The target is a bacterial thioredoxin-like fold domain-containing protein.

Target sequence: MENIAWTIKMFILKRQPGPGGYTCCGPIGQTSEQIQDLQAAIESATGCQVEVYNVGRFGAEQPPRMVVDLMSTLGIKALPIVIMNDEAVSIGKVTPEPIIAAIKAKLAA

Starting nanobody, numbered sequentially along the chain: QVQLVESGGGLVQVGGSLRLSCVVSGSVGSDYDMGWYRQAPGKRREMVADINRGGGAEYAGSVKGRFTISRDNAKKTSYLQMNNVKPEDTGVYYCRLDGWKEYWGQGTQVTVSS

Computed backbone of the complex, before any changes:
Amino acid sequence: MENIAWTIKMFILKRQPGPGGYTCCGPIGQTSEQIQDLQAAIESATGCQVEVYNVGRFGAEQPPRMVVDLMSTLGIKALPIVIMNDEAVSIGKVTPEPIIAAIKAKLAA
Amino acid sequence: QVQLVESGGGLVQVGGSLRLSCVVSGSVGSDYDMGWYRQAPGKRREMVADINRGGGAEYAGSVKGRFTISRDNAKKTSYLQMNNVKPEDTGVYYCRLDGWKEYWGQGTQVTVSS
């Protein structure tokens, strides 16, 4: 463990308003509130700072290659992708408990 | 390093006007929305206005018709024109940028005096 709490990067797809935010199977992505609640729960339980990135806003600029590769393989269900020290520690978990457990396991290593 | 700097806050009389500015420094790409939020003492932060990259704007019902948001993409700046201000408009106004990551300014105080 270094001198400060780890910074964790969480890549998500934020739900767009209007018809573009839905499929035949329901809405795409998470609401701002869902993302904020997830971020707060992880930060509170782990003491780490969580930076949230919206993959829908990168445009011509690409997300990190690891994120691109995971999404190419698993599609949108790879999200959220949680990265710690350039390693994906959680993929596709939408609730805080498994994400927190994965982060804590990484911190103990 | 991305930084949002608000300016233009201060004291304004009821019924008066004030213009807030927010300048973005650093790299944020080109695909982002900008907005203004406010927080009165003892209250939660609330949305005031939001503007997408194409200029489409949305407003809180309490400010619709009185406030106007605009942006200058070349200057990476958003503006909030506050007209016919009311005492309930008093609070700290925060600039927001919602792009690949969400960014917030430190806030600028607006005080509406009677």

Structures and binding outcomes alike are in silico predictions, based on how a model scores the interface rather than on measurement.

The first variant, W100Y in CDR3, scores above the starting nanobody. The tryptophan packs on target R57, F58 and E61 and makes a backbone-to-backbone hydrogen bond with target N54. Tyrosine keeps that bond and the E61 contact, but otherwise rests on target Y53, N54 and P63, where its smaller ring may fit more comfortably. Binder D31 also gains a hydrogen bond to the backbone of target F58. This variant becomes the parent, on which further substitutions are made.

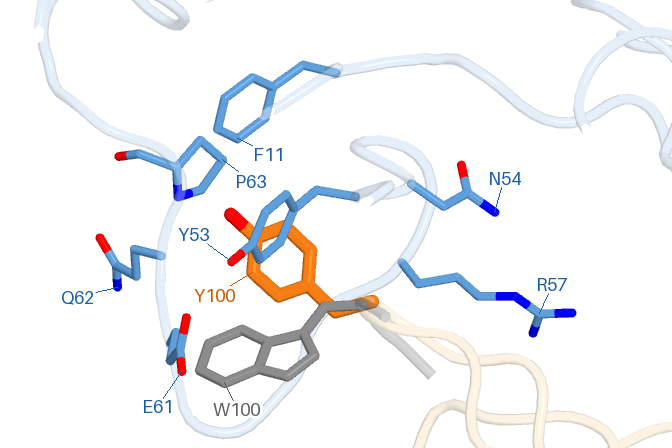
W100Y near target Y53, N54, E61 and P63, with the old side chain gray, the new one orange and target residues blue. Here and below, any dashes link polar atoms that lie close in one sampled model; the text follows the consensus of the predictions, so the two can differ.

S30D, in CDR1, scores level with the parent. Neither serine nor aspartate makes steady contact with the target, so the added charge appears to have no partner. S30 stays.

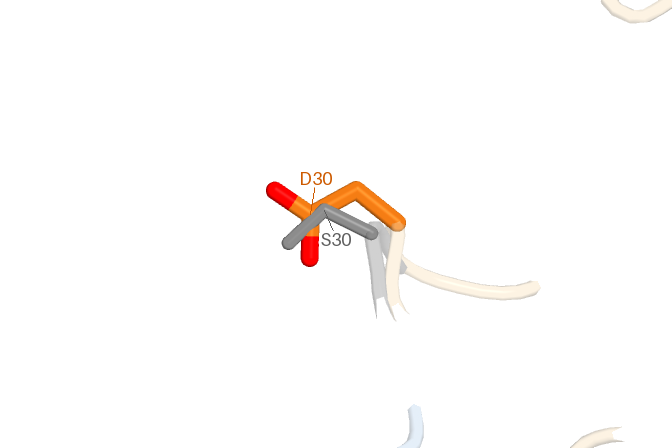
S30D, with no target residue close enough to be drawn.

G99Y, in CDR3, is a poorer predicted binder. The glycine only grazes target N54 and R57, whereas tyrosine packs on target R57, F58 and G59 and hydrogen-bonds to the F58 backbone. However, the pose shifts. Binder D31 and D33 find new contacts, but D31 loses its bond to target F58 and binder Y100 stops packing on target N54. Making room for the ring may cost more than its contacts return, and G99 is retained.

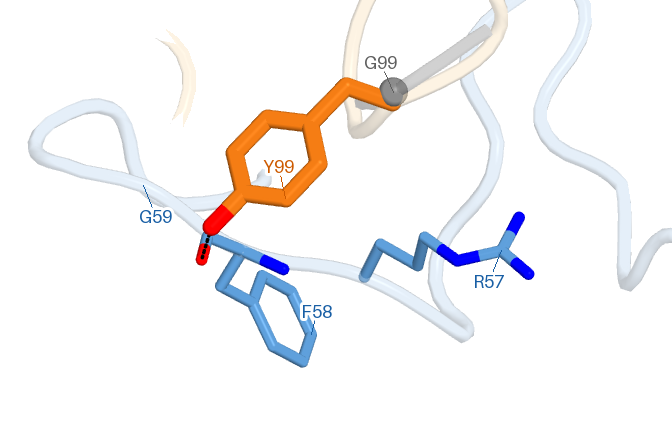
G99Y beside target R57, F58 and G59.

G29P+E102N scores far above the parent. Position 29, in CDR1, has no steady target contact before or after. In CDR3, E102 lightly touches target K14 and V52, and N102 brushes only V52. The larger change is a shift in pose: binder D33 gains a salt bridge with target K14 and packs on target P17, and framework Y37 meets target Q36. Binder D31 gives up its packing on target R57 and its bond to F58.

Proline may stiffen CDR1, or removing the glutamate may free target K14 to pair elsewhere, but neither substitution can be credited alone. Both are carried forward in the new parent.

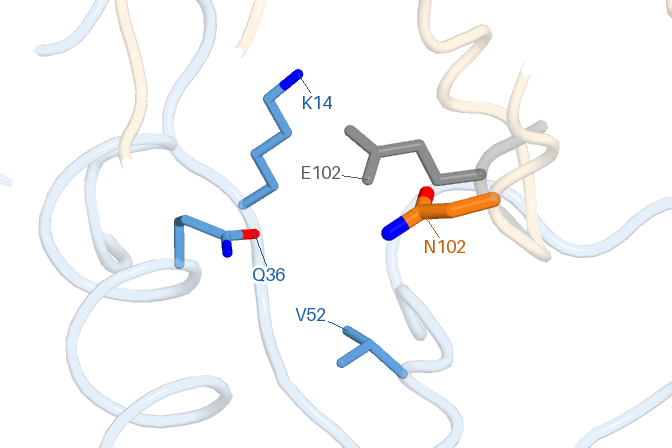
E102N with target K14, Q36 and V52.

The CDR1 substitution Y32K is expected to hurt binding. The tyrosine makes only slight contact with target R57, and lysine has no steady contact. Although binder M47 gains packing on target S32, binder D33 and D98 lose their bonds to target R57, and binder R96 loses its hydrogen bond to target Q36. The ring may support the neighboring loops, or a positive charge may be unwelcome so near R57. The parent keeps Y32.

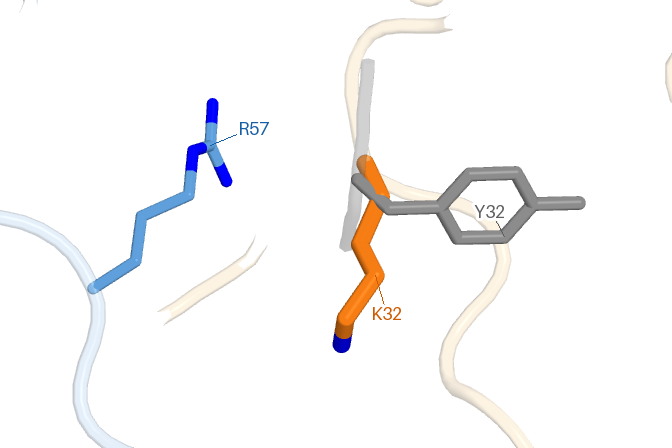
Y32K near target R57.

With D33G, also in CDR1, the nanobody scores far below the parent. The aspartate forms salt bridges with both target K14 and R57 and packs on target P17, while glycine is left with only a glancing touch on R57. Binder R44, D50 and R96 lose contacts too, and R96 now sits close to the like charge of target K14. The carboxylate probably anchors this basic patch, so the substitution is dropped.

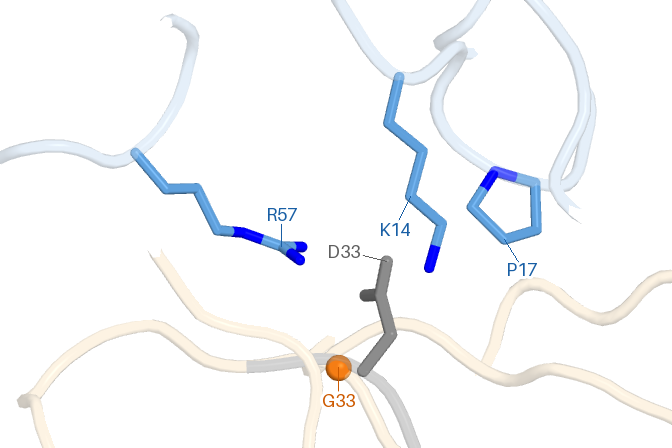
D33G among target K14, P17 and R57.

D33L is a much poorer predicted binder than the parent. The model cannot place this variant on the target with confidence, so there are no new contacts to compare. Leucine is roughly the size of aspartate but cannot form either salt bridge. Taken with the glycine result, this suggests that the site needs the charge, and that filling the space is not enough.

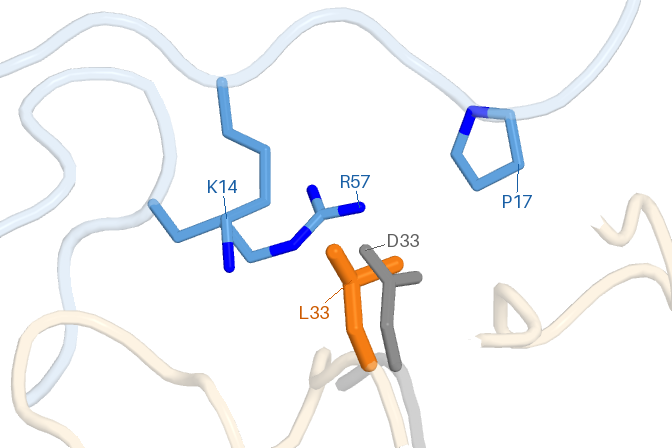
D33L with target K14, P17 and R57.

Y32E+D33L scores well below the parent and yields no reliable pose. A glutamate replacing the ring that grazes target R57 restores the loop's net charge, but evidently does not make up for losing the D33 salt bridges. Because D33L alone already does so poorly, the effect of Y32E itself cannot be read. Neither substitution is kept.

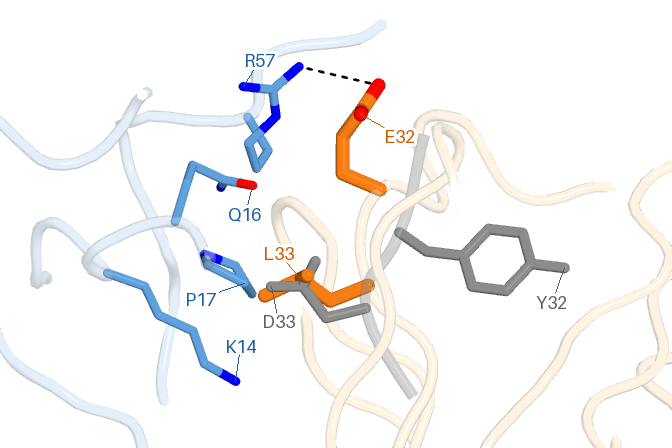
Y32E+D33L near target K14, Q16, P17 and R57.

D33L+Y100P is expected to hurt greatly, and its placement is again uncertain. Besides the D33 salt bridges, it removes a ring that in this parent packs on target Y53, N54, R57, F58, E61 and P63. Proline also has no backbone NH, which could disrupt the bond to target N54. Its own cost remains unknown, since D33L is enough to account for the result. The parent is unchanged.

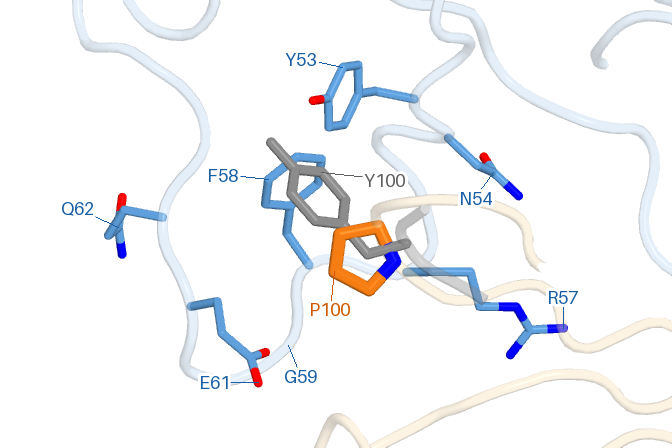
Y100P beside target Y53, N54, R57, F58 and E61.

In CDR2, N52T scores below the parent. The asparagine packs on target P17 and hydrogen-bonds to its backbone. Threonine keeps the packing but loses the bond, perhaps because its hydroxyl cannot reach as far as the amide. Binder D33 also stops packing on target P17. New contacts from binder E58 to target R15 and binder M47 to target S32 do not compensate, and N52 stays.

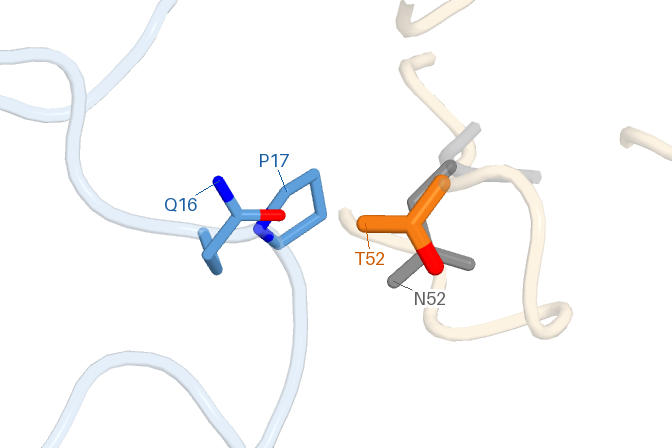
N52T next to target Q16 and P17.

N102G makes a poorer predicted binder. Both residues only skim target V52, so the local contacts do not explain the drop. Elsewhere, binder D31 and D98 gain packing on target R57 and K14, respectively, while binder R96 loses its hydrogen bond to target Q36. Glycine may leave this end of CDR3 too flexible, and it is not adopted.

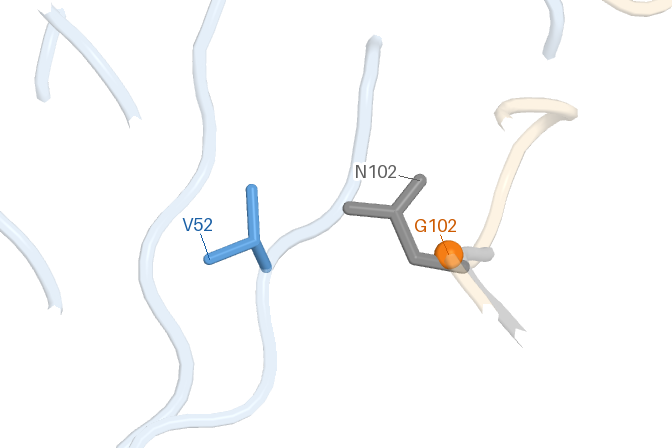
N102G near target V52.

D50V, in CDR2, is expected neither to help nor to hurt. The aspartate forms a salt bridge with target K14, packs on target P17 and S32, and hydrogen-bonds to S32. Valine keeps only the S32 packing, but binder M47 now packs there too, and binder E58 hydrogen-bonds to that serine and its backbone. These neighbors may offset the losses, making this charge more dispensable than that of binder D33. The parent retains D50.

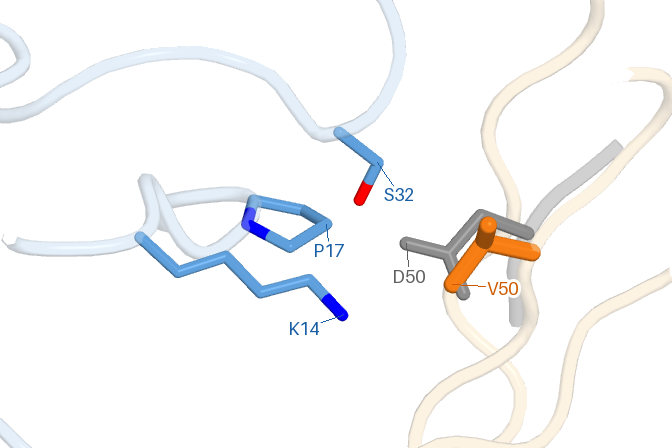
D50V with target K14, P17 and S32.

D50Q scores below the parent. Glutamine hydrogen-bonds to target K14 and S32 and still packs on P17, but the salt bridge is gone. Several contacts rearrange: framework R44 trades packing on target A40 and A41 for a salt bridge with target D37, and binder R96 loses its bond to target Q36. Since uncharged valine is tolerated, the extra length seems a likelier cause than lost charge alone. The variant is set aside.

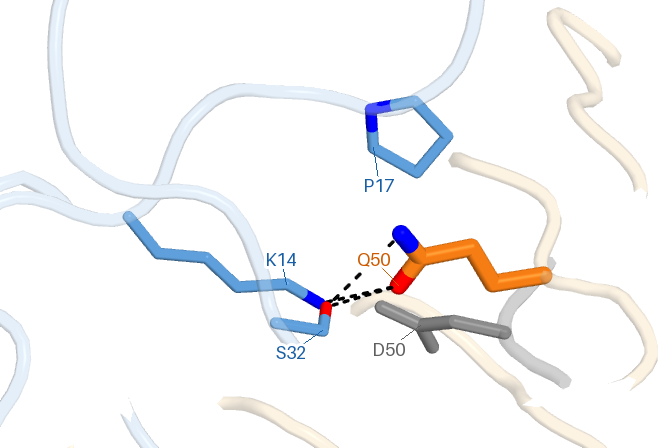
D50Q with target K14, P17 and S32.

D50Y is a far poorer predicted binder, for which the model finds no dependable pose. A bulky ring may simply not fit where aspartate sits among target K14, P17 and S32. The series is consistent with a size limit: compact aspartate and valine are accommodated, longer glutamine less well, and tyrosine least. D50 remains.

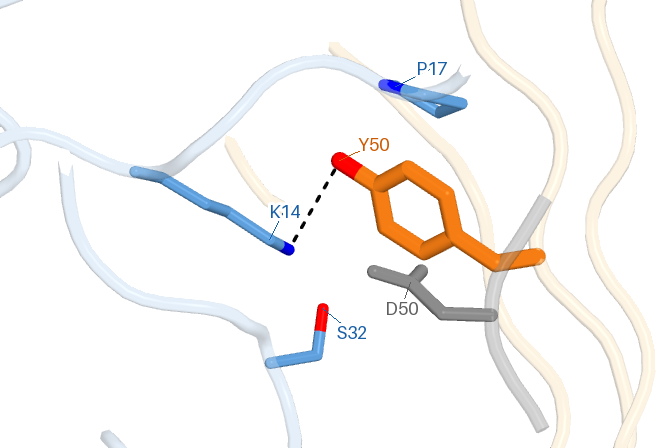
D50Y with target K14, P17 and S32.

N102F is expected to help binding. Where asparagine hardly reaches target V52, phenylalanine packs on target V52 and N54 and forms a backbone-to-backbone hydrogen bond with V52. Binder D98 and K101 add packing on target K14 and E51, respectively, though binder R96 comes close to the like charge of K14. The ring probably settles CDR3 against this target strand, giving support that neither asparagine nor glycine offers. This variant becomes the parent.

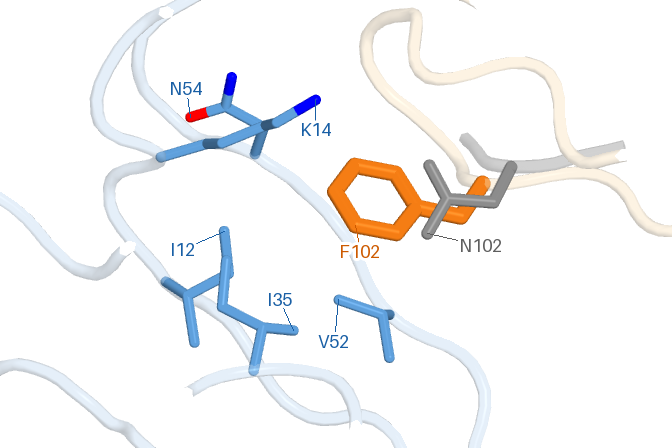
N102F among target I12, K14, I35, V52 and N54.

D31Q, in CDR1, scores about the same as the parent. The aspartate's salt bridge with target R57 gives way to a faint contact from glutamine. Binder D33 also pairs with that arginine in the parent, which may make a second acidic partner redundant. D31 is kept.

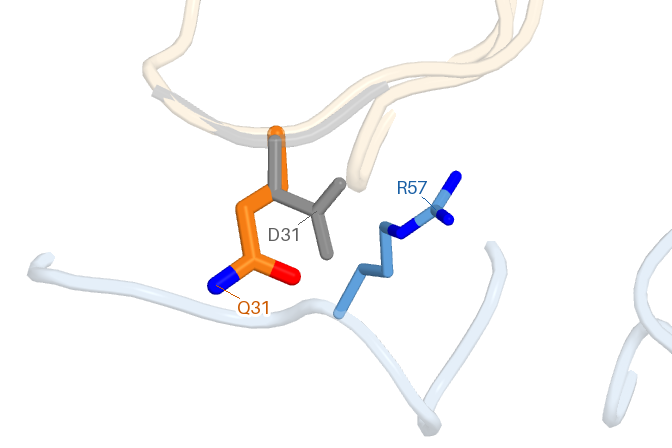
D31Q near target R57.

The best design is G29P+W100Y+E102F relative to the starting nanobody. It scores far above the start and has a confidently predicted interface.

Final sequence: QVQLVESGGGLVQVGGSLRLSCVVSGSVPSDYDMGWYRQAPGKRREMVADINRGGGAEYAGSVKGRFTISRDNAKKTSYLQMNNVKPEDTGVYYCRLDGYKFYWGQGTQVTVSS

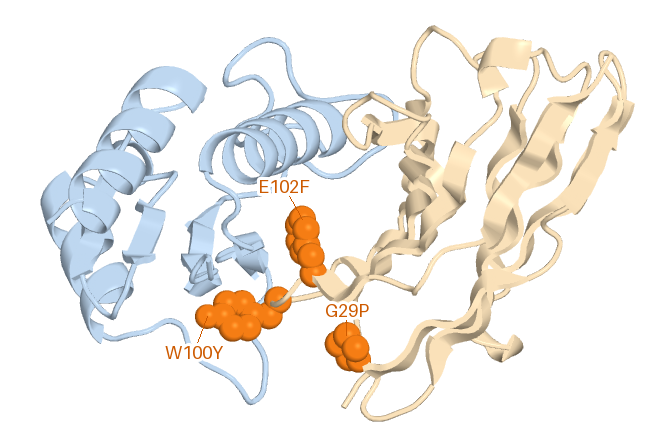
The final complex, with the target pale blue, the binder pale orange and the side chains that differ from the start shown as orange spheres.

Against this target, the predictions favor an aspartate at binder position 33, bridging target K14 and R57. The acidic side chains at binder positions 31 and 50 appear more replaceable, provided position 50 stays compact. Binder N52 is preferred to threonine, probably for its bond to the backbone of target P17.

In CDR3, the predictions favor tyrosine at 100 and phenylalanine at 102, which combine ring packing with backbone hydrogen bonds to target N54 and V52. Binder D98 and K101 pair with target K14 and E51, and framework Y37, R44, M47 and W104 rest on the target helix from S32 to A41, though none of these binder positions is varied. P29 is worth keeping, even if its individual contribution is unknown.

The changes to avoid, by these predictions, are loss of the aspartate at binder position 33, lysine at 32, long or bulky side chains at 50, tyrosine in place of G99, and glycine at 102.